User: The target is a peptidase A2 domain-containing protein from Alicyclobacillaceae, possibly just one domain of it: MRIEYSNGLLLASLTITYRGQSKIIDRMAIDTGAAHTIIVSDAVDDIGIAFKIGDPINRSFGVGGTDYAFEKTVDSLKFGEFQMTSKQLDFGQIDWDINGLIGLDILIPGRFLIDLDTMDITNKID

The starting binder is this nanobody: QVQLQESGGGLVQPGGSLRLSCAASGFTSSIIASSWVRQAPGEGREWVSSIYVGGGKIYYDDSVKGRFTIARDNVKNTLYLLMDSLKSDDTAVYYCTTFTDDDERGIAEYVWGQGTQVTVSS

This is the structural model for those sequences.
């Protein structure tokens, strides 16, 4: 899968499906320093992901100190050729011009290889 | 612990407007999200709207979008619900609730007010 290098960030797209509705979220920054994937909540308003009372709320540490994200379980996600079902994801705010961070919770299970010479991210196949 | 006090309920005609207030006191620095929830007679509690402290993101139930406005005054620690174009279906007890994160006790919990009655009747 092709990576866009823009303003010091490695950008790619992530597809999620929530309650039968799918969305491709562009401008996701690949972040090997992030333990958890977070999606900007504005990027998913159109597929009905909204904070509701009773949703888990997780702490996230970022620019400007501590931020909070609400958690939803999505039906599925797809990143490159890697797919997960019933994935718990964090939704919140990021002060950068990006739609989220792709973290180790996707990158490790997906066995991704990041090639910075060719600007590609691929699954390692046994 | 946070303590919540609602006010501003009352009787109003269809098409009318009300402003509900929810004053928060106590350890208000631990409030993460603030919500309005309503309960009509003989029904379960129905989520109405939330304001999320992370970036101030606001969420509405579809039944109130375009008619209700949630707002928070961080200086006064007061949550508002501005209700316009009221319908008979909006008749309910309206509760203010906050999700708090008390690091010192290791407890994350919802705190509830006592509720304020809103009645929409001709």
């Amino acid at each position: 899968m092709r990576i866009e290098y823009s303003n010091g960030l490695l950008l790619a797209s992530l597809t999620i499906t929530y309650r039968g509705q799918s969305k491709i979220i562009d401008r996701m920054a690949i972040d090997t320093g992030a333990a958890h994937t977070i999606i900007v909540s504005d990027a998913v308003d159109d597929i009905g992901i909204a904070f509701k009372i009773g949703d888990p709320i997780n702490r996230s540490f970022g620019v400007g100190g501590t931020d909070y994200a609400f958690e939803k379980t999505v039906d599925s996600l797809k990143f490159g050729e890697f797919q997960m079902t019933s994935k718990q994801l964090d939704f919140g705010q990021i002060d950068w011009d990006i739609n989220g961070l792709i973290g180790l919770d996707i990158l490790i299970p997906g066995r991704f290889l990041i090639d910075l010479d060719t600007m590609d991210i691929t699954n390692k196949i046994d | 612990q946070v303590q919540l006090q609602e006010s501003g309920g009352g009787l109003v005609q269809p098409g009318g407007s009300l402003r509900l207030s929810c004053a928060a006191s106590g350890f208000t620095s631990s409030i993460i999200a603030s919500s309005w929830v309503r309960q009509a007679p003989g029904e379960g509690r129905e989520w109405v709207s939330s304001i999320y402290v992370g970036g101030g993101k606001i969420y509405y139930d579809d039944s109130v979008k375009g008619r209700f406005t949630i707002a928070r005054d961080n200086v006064k620690n007061t949550l508002y619900l501005l209700m316009d174009s009221l319908k008979s279906d909006d008749t309910a007890v309206y509760y203010c609730t906050t999700f708090t994160d008390d690091d010192e006790r290791g407890i994350a919990e919802y705190v509830w007010g006592q509720g304020t009655q809103v009645t929409v009747s001709s």

Where do they meet?

Expert: The nanobody covers a largely hydrophobic patch of target loops and strands, including Phe51, Ile53, Ile57, Tyr68 and Phe70. Nearby, target Asp42, Asp45 and Arg59 offer charged partners. Numbering runs sequentially along each chain and follows no antibody scheme. All structures and changes in binding here are computed, not measured.

User: What does the binder swap Asp101Gln do?

Expert: Asp101, in CDR3, forms a salt bridge with target Arg59. This candidate is predicted to bind worse than the start. Its placement is uncertain, but losing the charge pairing is a plausible cause.

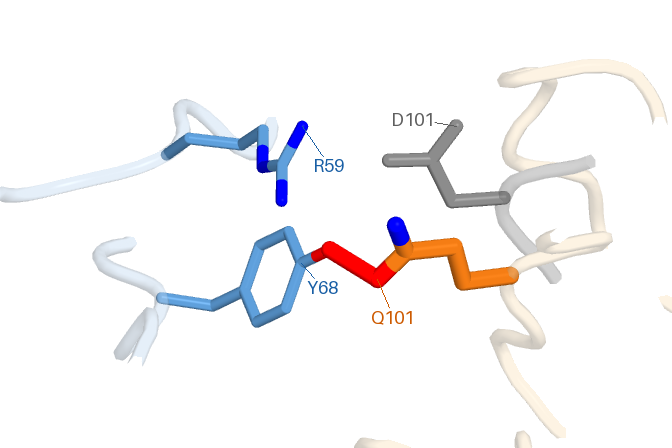
Asp101Gln beside target Arg59 and Tyr68, with the old side chain gray, the new one orange and target residues blue. Here and below, any dashes link polar atoms that lie close in one sampled model; only those that persist from model to model count as bonds in the text.

User: What about Tyr59Phe + Tyr110Lys?

Expert: Tyr59, in CDR2, rests against target Ala50, Phe51 and Phe70. Tyr110, in CDR3, touches target Ile53 and hydrogen-bonds to the backbone of target Gly54. The pair is predicted to bind worse. No reliable structure emerges, and the swaps' effects cannot be separated.

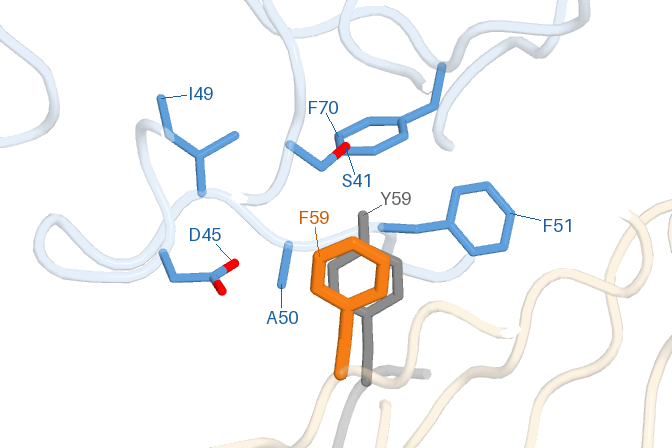
Tyr59Phe with target Ala50, Phe51 and Phe70.

User: And Lys57Gln + Tyr110Ile?

Expert: Lys57, in CDR2, forms salt bridges with target Asp42 and Asp45, while Tyr110 meets target Ile53 and Gly54. Predicted binding is worse. The new contacts are unclear; the missing charge, the missing ring or both could matter.

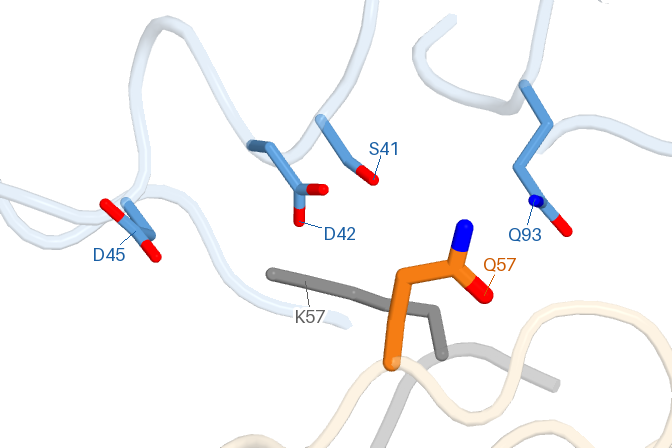
Lys57Gln near target Asp42 and Asp45.

User: How does Tyr52Lys fare?

Expert: Tyr52, in CDR2, leans on target Tyr68 and hydrogen-bonds to the target backbone at Tyr68 and Ala69. With lysine, the nanobody is predicted to bind far worse. It cannot be placed reliably, but a flexible, charged side chain probably suits these hydrophobic surroundings poorly.

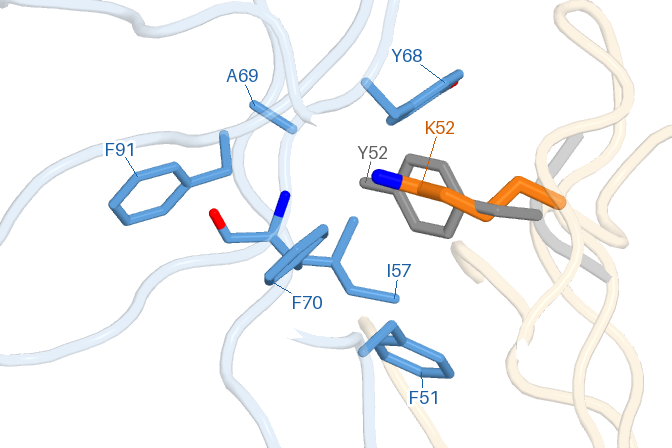
Tyr52Lys laid onto the earlier design's pose, among target Phe51, Ile57, Tyr68 and Phe70.

User: What happens with Tyr110Phe?

Expert: This keeps the ring that touches target Ile53 but removes the hydroxyl, the presumed link to target Gly54. The candidate is predicted to bind worse, so the start remains the best design so far. The hydroxyl seems useful, though there is no dependable structure to show why.

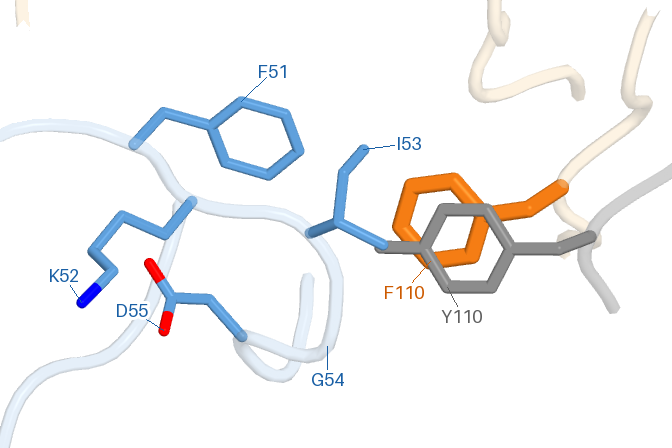
Tyr110Phe beside target Ile53, Gly54 and Asp55.

User: And Tyr52Phe?

Expert: This also removes a hydroxyl, from the tyrosine bonded to the backbone of target Tyr68 and Ala69. It is predicted to bind far better and becomes the best design so far. Phe52 nestles among target Phe51, Ile57, Tyr68, Ala69 and Phe70. Burying a hydroxyl means stripping away its water, so a plain ring may settle into this pocket more easily.

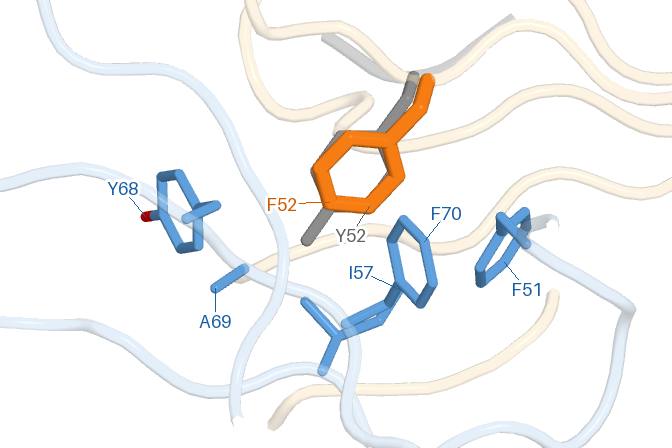
Tyr52Phe among target Phe51, Ile57, Tyr68, Ala69 and Phe70.

User: From there, what does Phe52Trp do?

Expert: It enlarges the ring lying in that pocket. The result is predicted to bind better, and Trp52 is carried forward. It touches the same target residues, probably filling the space more fully. The gain comes even though binder Ala33 loses contact with target Phe51 and binder Tyr110 loses its bond to target Gly54.

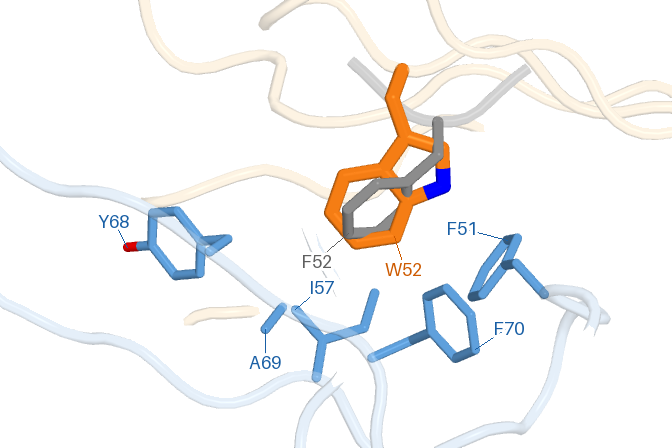
Phe52Trp among target Phe51, Ile57, Tyr68, Ala69 and Phe70.

User: What about Ser35Thr + Ser50Glu?

Expert: Ser35, in CDR1, only grazes target Phe51 and Ile53, while Ser50, in CDR2, sits against that same Phe51. This candidate is predicted to bind far worse than the Trp52 design, and its position is unresolved. Glutamate may force bulk and charge against a hydrophobic surface, but threonine could also contribute.

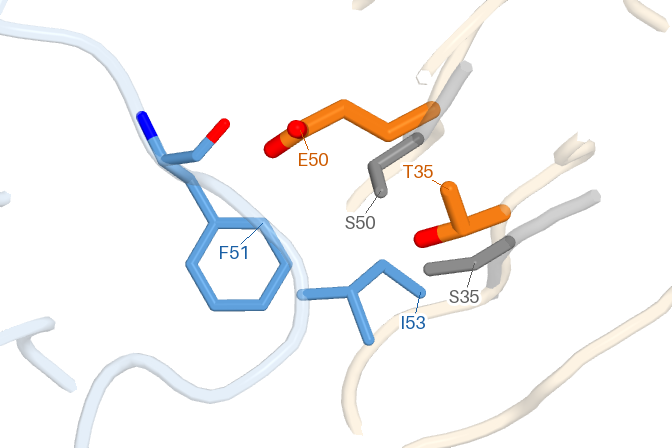
Ser35Thr + Ser50Glu with target Phe51 and Ile53.

User: And Thr97Ile?

Expert: Thr97, in CDR3, now only brushes target Ile53. Binding is predicted to be worse. Ile97 makes fuller contact with target Ile53, while binder framework residue Trp112 loses its own. Contacts also appear elsewhere, including a hydrogen bond from binder Tyr110 to the backbone of target Asp55, so the contacts do not readily explain the result.

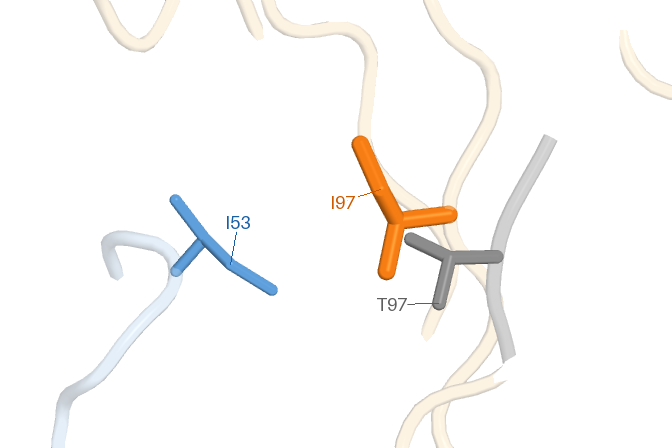
Thr97Ile beside target Ile53.

User: What does Asp103Thr do?

Expert: Asp103, in CDR3, forms a salt bridge with target Arg59 in the starting design but hardly reaches it in the best design so far. The candidate is predicted to bind about the same and is not kept. Thr103 merely skims target Arg59 and Tyr68, suggesting this position now contributes little.

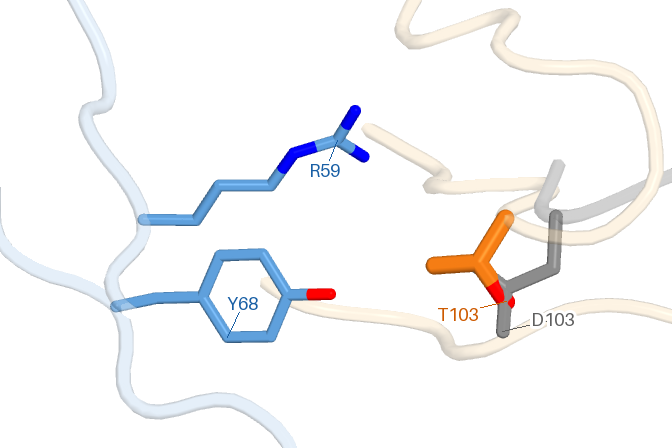
Asp103Thr near target Arg59 and Tyr68.

User: How about Tyr59Phe alone?

Expert: Tyr59 still lies against target Ala50, Phe51 and Phe70. Without its hydroxyl, the nanobody is predicted to bind worse. Phe59 keeps those contacts, and binder Lys57 gains one with target Gln93. Tyrosine appears preferred, though these contacts do not say why.

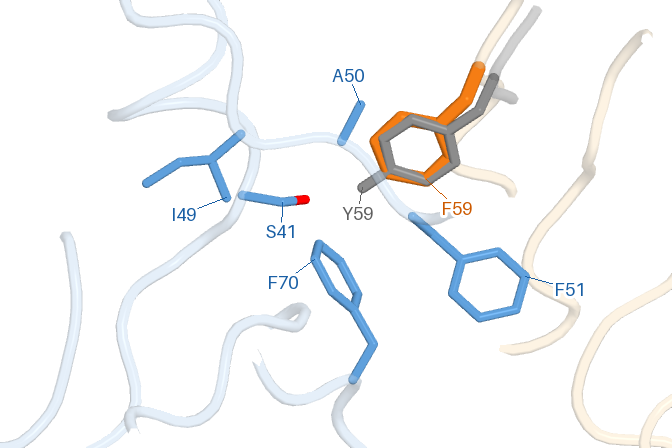
Tyr59Phe with target Ser41, Ala50, Phe51 and Phe70.

User: And Lys57Arg?

Expert: This preserves the positive charge paired with target Asp42 and Asp45. The arginine version is predicted to bind worse. It keeps both salt bridges and presses against target Asp42, while binder Tyr110 regains its bond to target Gly54. The cause is not evident, but charge alone seems insufficient here.

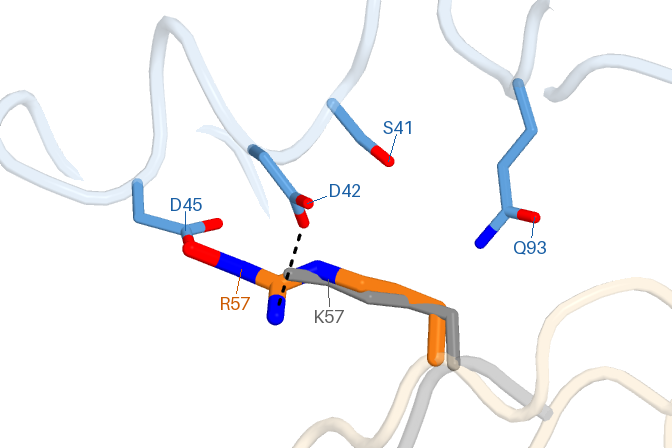
Lys57Arg near target Ser41, Asp42, Asp45 and Gln93.

User: What about Tyr59Leu + Tyr110His?

Expert: Tyr59 covers target Ala50, Phe51 and Phe70, and Tyr110 touches target Ile53. Replacing both gives far worse predicted binding, with no trustworthy arrangement of the complex. The smaller side chains may cover the patch less well, though neither can be singled out.

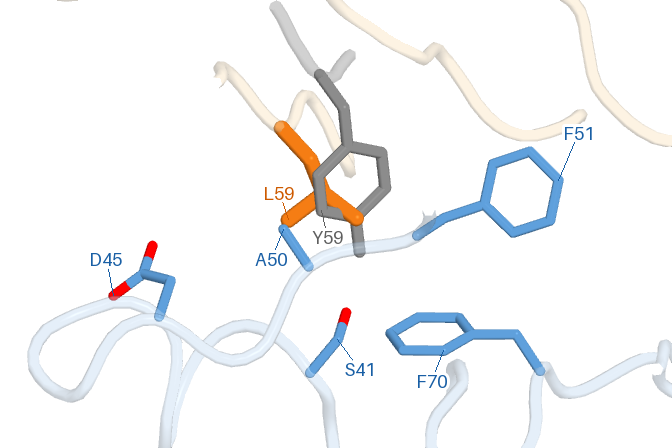
Tyr59Leu with target Ala50, Phe51 and Phe70.

User: How does Ser35Arg fare?

Expert: Ser35 makes only glancing contact with target Phe51 and Ile53. This candidate is predicted to bind far worse. Arg35 reaches target Phe51, Lys52 and Ile53 and hydrogen-bonds to that lysine's backbone. Other contacts form too, but binder Trp52 loses target Ala69 and binder Tyr110 loses target Ile53. Accommodating a large, charged residue probably costs more than the added contacts repay.

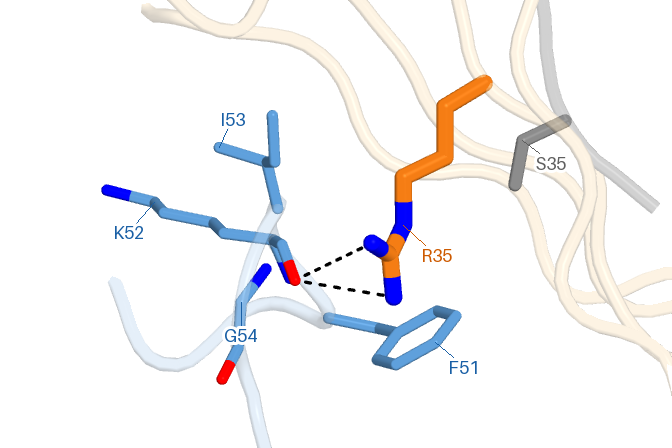
Ser35Arg beside target Phe51, Lys52, Ile53 and Gly54.

User: And Ala33Ile + Asp103Gln?

Expert: In the Trp52 design, Ala33, in CDR1, has no consistent target partner, and Asp103 scarcely reaches target Arg59. The pair is predicted to bind better, and both swaps are kept. Ile33 lies against target Phe51 and Ile57, Gln103 makes no lasting contact, and binder Val37 and Trp112 lose touch with target Ile53. Extra hydrophobic contact from Ile33 is a plausible reason, but no candidate isolates either swap.

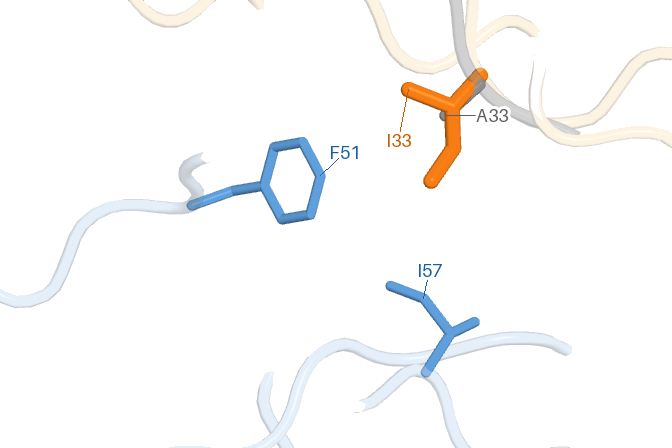
Ala33Ile with target Phe51 and Ile57.

User: Which design is best overall?

Expert: The one carrying Ala33Ile + Tyr52Trp + Asp103Gln, which is predicted to bind far better than the start and has a confidently modelled interface: QVQLQESGGGLVQPGGSLRLSCAASGFTSSIIISSWVRQAPGEGREWVSSIWVGGGKIYYDDSVKGRFTIARDNVKNTLYLLMDSLKSDDTAVYYCTTFTDDQERGIAEYVWGQGTQVTVSS

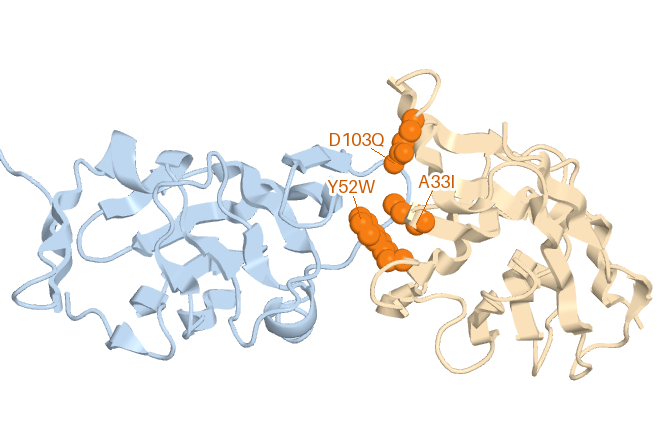
The final complex, with the target pale blue, the binder pale orange and side chains that differ from the start as orange spheres.

User: What does this target want from a binder?

Expert: The predictions favor hydrophobic coverage of target Phe51, Ile57, Tyr68 and Phe70. Binder position 52 does best with a large aromatic side chain lacking a hydroxyl, and isoleucine at 33 may extend that coverage.

Around this core, they favor binder Tyr59, which in the final model also hydrogen-bonds to target Ser41, and binder Tyr110 against target Ile53. Lysine is preferred to arginine at binder position 57, facing target Asp42 and Asp45. Aspartate is preferred to glutamine at 101, although its final partner is target Tyr68 rather than Arg59. Binder position 103 appears tolerant.

They also favor leaving the binder's small serines at 35 and 50, keeping long, charged side chains off the hydrophobic patch, and not adding bulk merely to gain contacts.